The target is a response regulatory domain-containing protein from Piscirickettsiaceae. Its site consists of a largely hydrophobic helix face, with a charged residue at each end, and a neighbouring proline-containing stretch.

Target sequence: MKDCATQENINVFAVDDSEVICSLLKITLEKSGLHLTLSRNLGDAKQIVQSTQFDLIIVDYMLSIEDNGLQLVEFLKETINAATPVLMLSAEIDEPIKQRAKQLGVKAWMKKPFSPDSITELSQRLLANQNIKRPTKPN

The starting design, a 71-residue helical minibinder: SEDEELFRLYEERFGEYADEYREYLKGISREEAIAALKKIRKGLGLSNEEFIDFFSDDPELLIELIAALRQ

Structure prediction before any mutation:
């Protein structure tokens, strides 16, 4: 018998300017038991990450002509999400950008288009690693 | 057109699921359905062929996406 009272809500923040991608992520990942908060632009995303801590952040590289996901990753360092694992999405693999993301501590990269199964599996893997390393073991 | 062909493929492959989940798609017009399918296909970066394959194992996901994007 599973005791749901001993499991914390697992909060995931996803940022993508595409309404379709946001809807896909929410439908797919919430079916796997995650709780998703969504944002479609960098400005809203910055406000959210200052006030709410997440267990995983998924961010698209291209957010607009003027804004990219690495700006959010850099901003996270000054917030309560400084240690939160980041998964970056991109339609194109640009090696200099991928290397920059690694330098900023991005944990994983997934190319669009991606399957529901692949994004679910990778998200769960990153969440499992985070839970193992947390010093919040209950007594 | 490619969009009308996508709609025909959707009706052939997934039409019975749309009927089964009518609360999700209540009152959707043909034009709204075509627009939603085009939006989903383009938003996922898929060809018509890839679109059909993407949802073939989970047609309910397609219906849920159409419903979510009508907002």
């Amino acid at each position: 018998m599973k005791d749901c009272a001993t499991q914390e809500n697992i909060n995931v923040f996803a940022v993508d300017d595409s309404e379709v991608i946001c809807s896909l992520l929410k439908i797919t990942l919430e079916k796997s038991g995650l709780h998703l908060t969504l944002s479609r632009n960098l400005g809203d995303a910055k406000q959210i990450v200052q006030s709410t801590q997440f267990d995983l952040i998924i961010v698209d590289y291209m957010l607009s002509i003027e804004d990219n996901g690495l700006q959010l990753v850099e901003f996270l360092k000054e917030t309560i999400n400084a240690a939160t694992p980041v998964l970056m999405l991109s339609a194109e693999i640009d090696e200099p950008i991928k290397q920059r993301a690694k330098q900023l501590g991005v944990k994983a990269w997934m190319k669009k288009p991606f399957s529901p199964d692949s994004i679910t599996e990778l998200s769960q893997r990153l969440l499992a690693n985070q839970n193992i390393k947390r010093p919040t073991k209950p007594n | 057109s490619e969009d009308e062909e996508l709609f025909r493929l959707y009706e052939e492959r997934f039409g019975e699921y749309a009927d089964e989940y009518r609360e999700y798609l209540k009152g959707i017009s043909r034009e709204e359905a075509i627009a939603a399918l085009k939006k989903i296909r383009k938003g996922l970066g898929l060809s018509n062929e890839e679109f059909i394959d993407f949802f073939s194992d989970d047609p309910e996901l397609l219906i849920e996406l159409i419903a979510a994007l009508r907002q």

All structures and binding effects described here were computed, and none was measured.

In the starting model, binder Leu44, Leu61, Leu65 and Leu69 covered the target helix around Val20, Ser23, Leu24 and Ile27, while binder Leu46 and Phe54 met the target stretch from Pro113 to Pro116. Binder Lys39 and Glu64 formed salt bridges with target Glu19 and Lys31, respectively. Every swap below was made in the binder.

## Mutant 1: Lys39 and Leu65

Serine went in place of Lys39, the partner of target Glu19, and phenylalanine in place of Leu65, which lay against target Ser23, Leu24 and Ile27. Put simply, the pair was predicted to make the binder stick far less tightly than the starting design. No reliable bound structure emerged, so a lost salt bridge and crowding by the ring were only possible explanations.

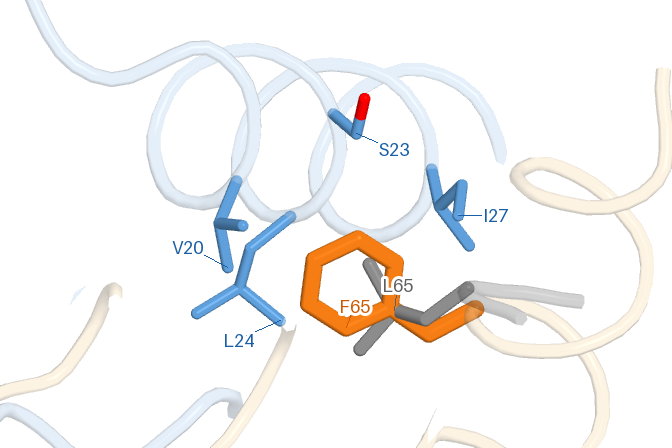
Phenylalanine in place of Leu65 near target Val20, Ser23, Leu24 and Ile27, with the old side chain gray, the new one orange and target residues blue. Here and below, any dashes link polar atoms that lie close in one sampled model; the discussion ignores those that don't recur across predictions.

## Mutant 2: Phe54 and Leu61

Tyrosine went in place of both Phe54, which touched target Ser115 and Pro116, and Leu61, which touched target Leu24, Ile27 and Pro116. Relative to the current lead, still the starting design, this was a far poorer predicted binder.

Tyr54 hydrogen-bonded to the backbone of target Phe114. Tyr61 lost target Leu24 and reached Thr28 and Lys31, while binder Asp58 came close to the like-charged target Asp117. The larger ring at 61 may have shifted the fit.

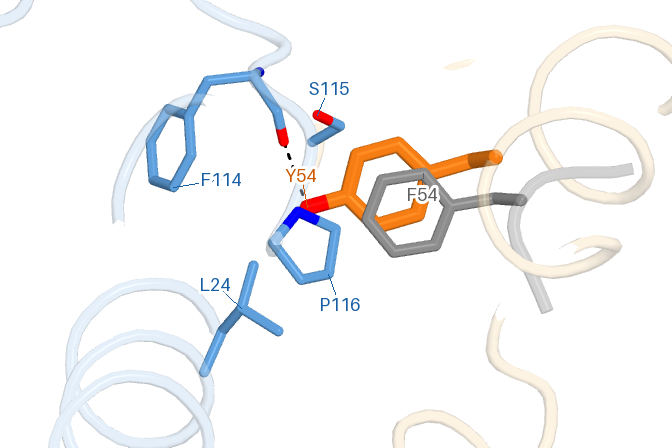
Tyrosine in place of Phe54, with target Leu24, Phe114, Ser115 and Pro116.

## Mutant 3: Ser1 and Lys42

This mutant had aspartate in place of Ser1 and arginine in place of Lys42, neither of which had steady contact with the target. When they entered the current lead, predicted binding held about steady, and they were not kept. The new side chains also stayed off the interface, which probably explained the result.

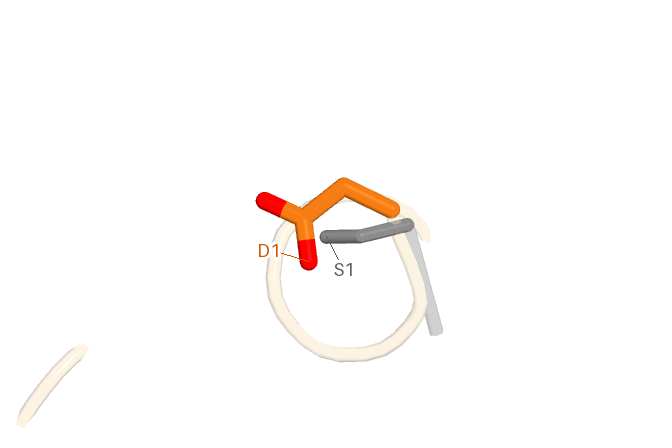
Aspartate in place of Ser1, with no target residue near enough to draw.

## Mutant 4: Lys39, Leu44 and Leu69

Leucine went in place of Lys39, tryptophan in place of Leu44 and histidine in place of Leu69. Between them, the old residues had engaged target Glu19 and Val20. The prediction was a large regression from the current lead. The binder could not be placed with confidence, though losing a charge pair while adding bulky rings plausibly disrupted this end of the site.

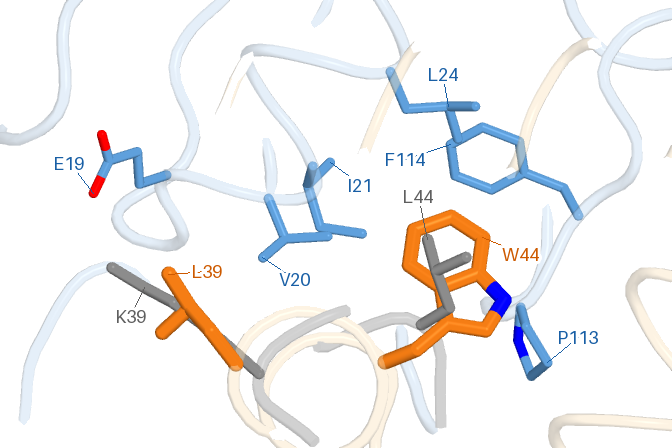
Tryptophan in place of Leu44 and leucine in place of Lys39, near target Glu19, Val20, Ile21 and Pro113.

## Mutant 5: Asp53 and Phe54

In helix 3, glutamate went in place of Asp53, which had no lasting target contact, and tyrosine in place of Phe54, beside target Ser115 and Pro116. The predicted call was enhanced binding, and this mutant became the current lead.

Tyr54 kept the old packing and added a hydrogen bond to the backbone of target Phe114, while Glu53 stayed off the target. The hydroxyl was the likelier contributor, although it was not tested alone. This also pointed to Tyr61 as the trouble in mutant 2.

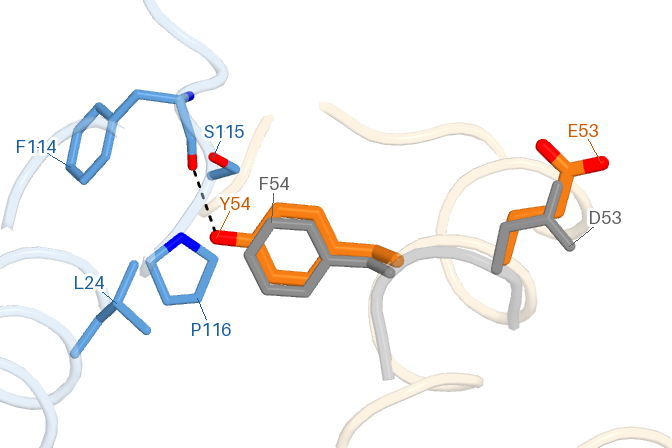
Tyrosine in place of Phe54 and glutamate in place of Asp53, with target Leu24, Phe114, Ser115 and Pro116.

## Mutant 6: Ser1, Tyr21, Lys38 and Leu69

The swaps were aspartate in place of Ser1, phenylalanine in place of Tyr21, arginine in place of Lys38 and valine in place of Leu69. Only Leu69 had steadily touched the target, at Glu19 and Val20. In short, the mutant was expected to stick about as tightly as the current lead, which stayed. Val69 only grazed target Glu19, Val20 and Ser23, suggesting that this edge tolerated a smaller hydrophobic residue.

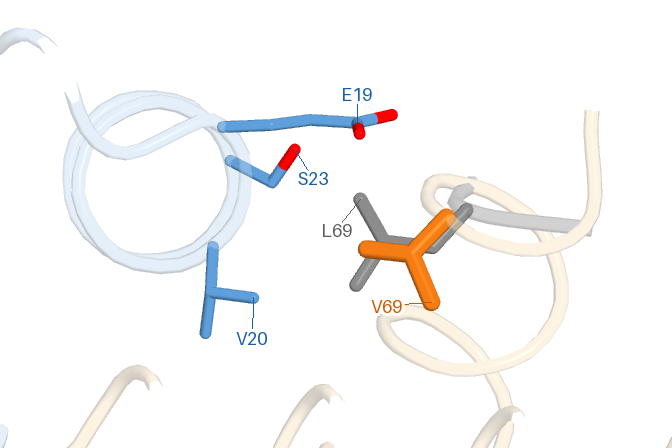
Valine in place of Leu69, with target Glu19, Val20 and Ser23.

## Mutant 7: Lys39, Leu61, Ala68 and Gln71

Asparagine went in place of both Lys39 and Ala68, arginine in place of Leu61 and phenylalanine in place of Gln71. Lys39 had engaged target Glu19 and Val20, and Leu61 target Leu24, Ile27 and Pro116. Ala68 had brushed target Ser23 and Ile27, and Gln71 had no steady partner. Compared with the current lead, the modelled binder was much poorer.

Asn39 lost the salt bridge, and Arg61 left target Ile27 and brought positive charge near target Lys31. Either could have been costly. Asn68 and Phe71 made little or no contact.

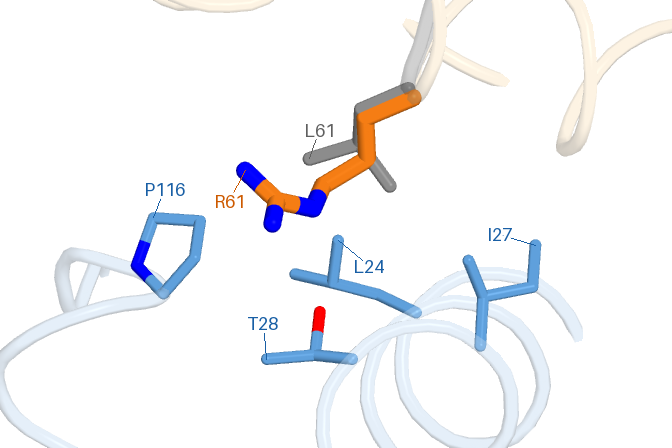
Arginine in place of Leu61, with target Leu24, Ile27, Thr28 and Pro116.

## Mutant 8: Leu61 and Leu65

Methionine went in place of Leu61 and phenylalanine in place of Leu65, the helix 4 pair covering target Leu24 and Ile27. When these were introduced into the current lead, computed binding declined sharply.

Met61 lost target Leu24, while Phe65 extended to target Val20. Binder Glu64 no longer rested on target Ile27, nor binder Leu69 on target Val20, although binder Asp58 gained a salt bridge with target Lys31. Both replacements were hydrophobic, so shape seemed to matter here.

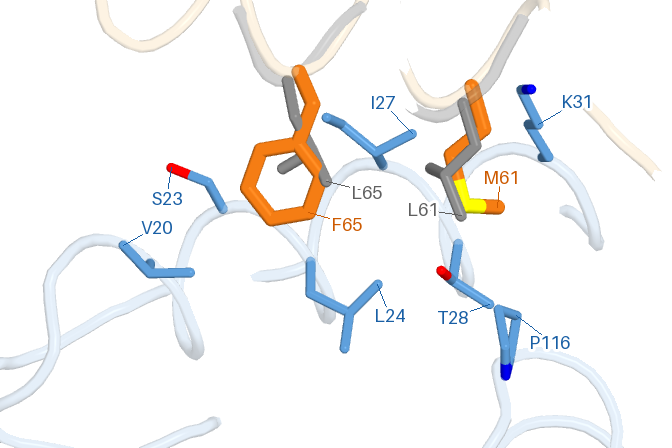
Phenylalanine in place of Leu65 and methionine in place of Leu61, near target Val20, Leu24, Ile27 and Pro116.

## Mutant 9: Leu25, Ser47 and Glu50

Isoleucine went in place of Leu25, asparagine in place of Ser47 and glycine in place of Glu50, all at positions without steady target contact. The prediction showed essentially no change from the current lead, and the swaps were set aside. None of the replacements engaged the target, consistent with an undisturbed interface.

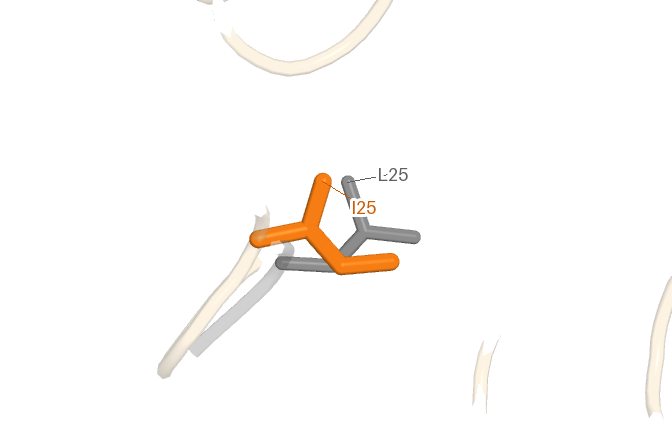
Isoleucine in place of Leu25, with no target residue within drawing range.

## Mutant 10: Lys39, Glu64, Leu65 and Leu69

This mutant carried asparagine in place of Lys39, glutamine in place of Glu64, isoleucine in place of Leu65 and alanine in place of Leu69. The originals had paired with target Glu19 and Lys31 and covered the helix between them. Put plainly, it was predicted to stick far less tightly than the current lead.

Asn39 and Ala69 made only glancing contact, Gln64 traded its salt bridge for a hydrogen bond, and Ile65 retained only target Leu24. New contacts from binder Ile40 to target Val20 and binder Asp58 to target Lys31 apparently could not compensate.

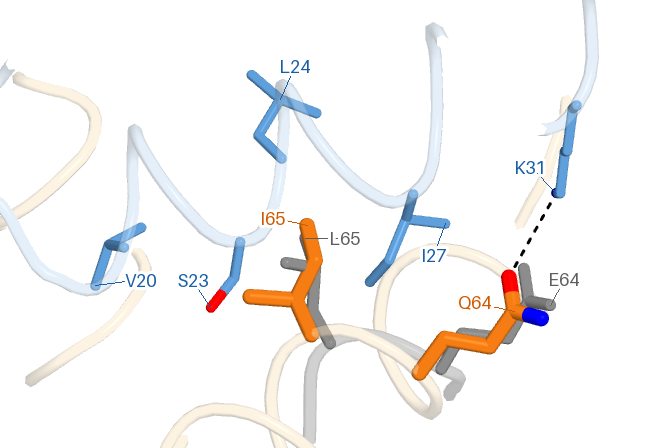
Isoleucine in place of Leu65 and glutamine in place of Glu64, near target Ser23, Leu24, Ile27 and Lys31.

## Mutant 11: Lys39, Leu61 and Glu64

Serine went in place of Lys39 and aspartate in place of Glu64, the partners of target Glu19 and Lys31. Methionine went in place of Leu61, over target Leu24, Ile27 and Pro116. Relative to the current lead, these made a far poorer predicted binder.

Both salt bridges disappeared, and Met61 lost target Ile27. Asp64 kept its charge and its contact with target Ile27, but was perhaps too short to reach the lysine.

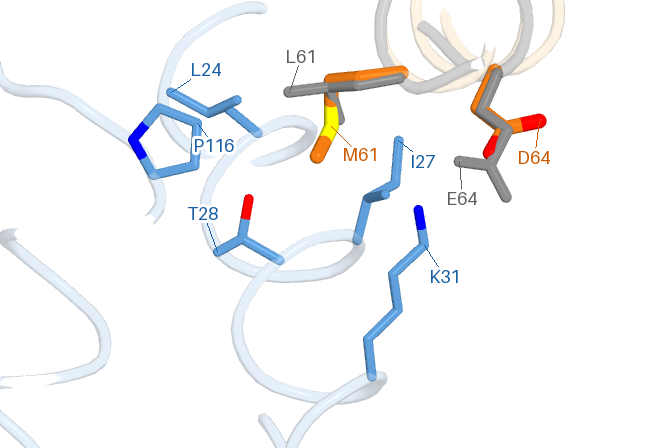
Methionine in place of Leu61 and aspartate in place of Glu64, near target Leu24, Ile27, Lys31 and Pro116.

## Mutant 12: Leu46 and Leu69

Tryptophan went in place of Leu46, a loop residue against target Pro113, and threonine in place of Leu69, beside target Glu19 and Val20. With both in the current lead, predicted binding fell steeply.

Trp46 kept target Pro113 and reached Leu24, while Thr69 lost steady contact. Binder Gly43, Leu44 and Tyr54 gained contacts, but binder Leu61 lost target Pro116 and binder Leu65 lost target Leu24. The indole may have wedged in at the expense of central packing.

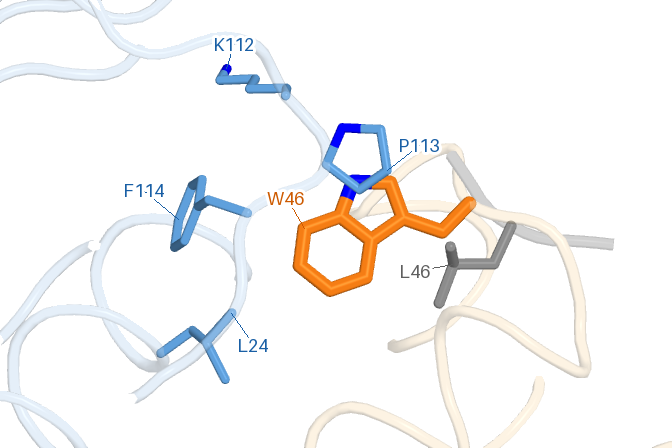
Tryptophan in place of Leu46, with target Leu24, Lys112, Pro113 and Phe114.

## Mutant 13: Lys39, Ile40, Leu44 and Gln71

The swaps were methionine in place of Lys39, histidine in place of Ile40, tyrosine in place of Leu44 and lysine in place of Gln71. The first three positions had touched target Val20, Ile40 only lightly, and Lys39 had also paired with target Glu19. The computed result was a major regression from the current lead. No dependable complex was modelled, leaving the lost charge and crowding around target Val20 as conjectures.

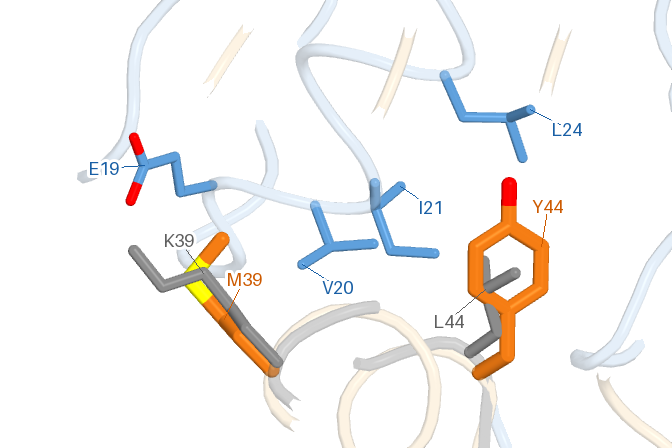
Tyrosine in place of Leu44 and methionine in place of Lys39, laid onto the earlier design's pose beside target Glu19, Val20, Ile21 and Leu24.

## Mutant 14: Glu20, Ile34 and Gln71

Lysine went in place of binder Glu20, alanine in place of Ile34 and asparagine in place of Gln71. None had steadily touched the target. The prediction called for stronger binding, and this mutant became the current lead.

Asn71 just brushed target Glu19, and binder Leu69 gained contact with target Ser23, while Lys20 and Ala34 stayed off the interface. These small differences did not clearly explain the gain.

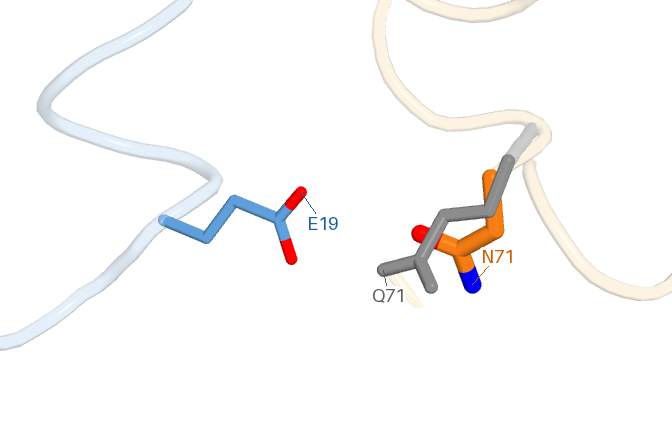
Asparagine in place of Gln71, with target Glu19.

## Mutant 15: Leu25, Ala36, Leu44 and Ile63

Isoleucine went in place of both Leu25 and Ala36, valine in place of Leu44 and phenylalanine in place of Ile63. Only Leu44 had a steady partner, target Val20. Put simply, the set was predicted to make the binder stick more tightly than the current lead, and it was carried forward.

Val44 lightly touched target Val20, Ile21, Leu24 and Pro113, the other three stayed off the target, and binder Leu69 lost target Ser23. The contacts offered no clear cause, though better packing within the binder was possible.

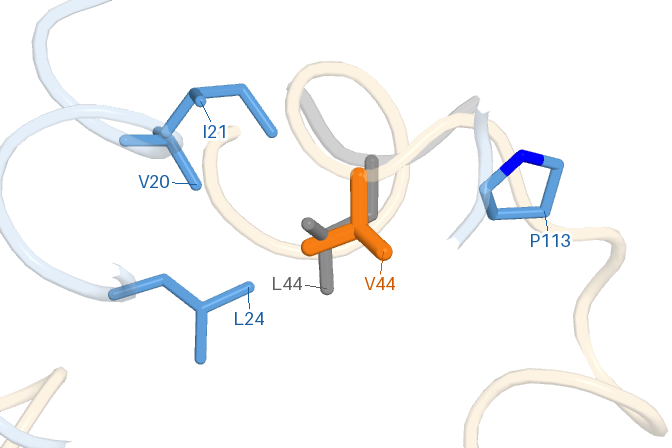
Valine in place of Leu44, with target Val20, Ile21, Leu24 and Pro113.

## Mutant 16: Tyr54, Leu65 and Leu69

Aspartate went in place of Tyr54, which had engaged target Phe114, Ser115 and Pro116. Phenylalanine went in place of both Leu65 and Leu69, which had lined the target helix from Glu19 to Ile27. Against the current lead, this was a much poorer predicted binder. Its bound position was uncertain, but removing the ring at 54 and enlarging both leucines were plausible causes.

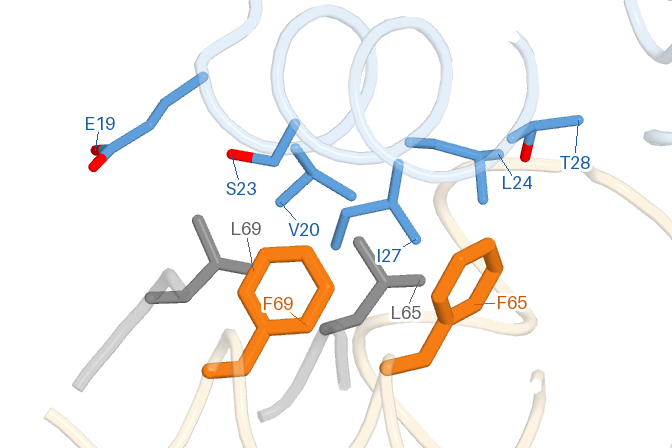
Phenylalanine in place of Leu65 and Leu69, near target Glu19, Val20, Ser23, Leu24 and Ile27.

## The final design and the site's preferences

The best design was mutant 15: SEDEELFRLYEERFGEYADKYREYIKGISREEAAAILKKIRKGVGLSNEEFIEYFSDDPELLFELIAALRN

It combined the swaps of mutants 5, 14 and 15 and was predicted to bind far better than the start, with a confidently modelled interface.

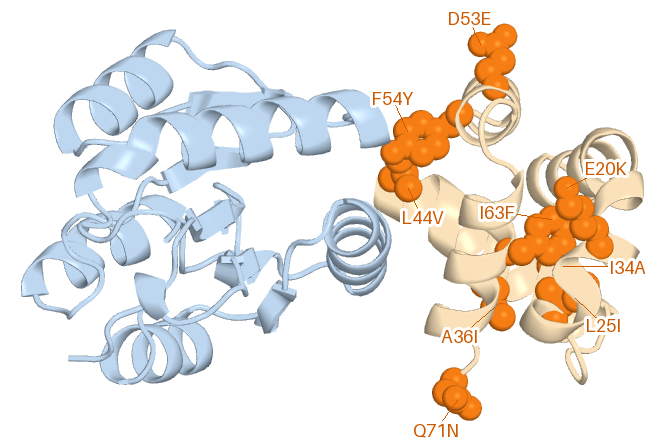
The final complex, with the target pale blue, the binder pale orange and side chains that differ from the start as orange spheres.

The predictions favored leucines at binder positions 61 and 65, over target Leu24 and Ile27, flanked by complementary charges: binder Lys39 for target Glu19, and binder Glu64, joined in the final model by Asp58, for target Lys31. Along the target's proline stretch, they favored leucine at binder position 46 and tyrosine at 54, which combined packing with a backbone hydrogen bond. Aliphatic residues suited binder positions 44 and 69, and valine was tolerated at each.

The predictions argued against aromatic rings at binder positions 44, 46, 61, 65 and 69, against removing or shortening the salt-bridging side chains, and against positive charge near target Lys31. Every mutant that changed binder Lys39, Leu61, Glu64 or Leu65 fared far worse in the models, although each carried several swaps, so the individual costs remained inferences.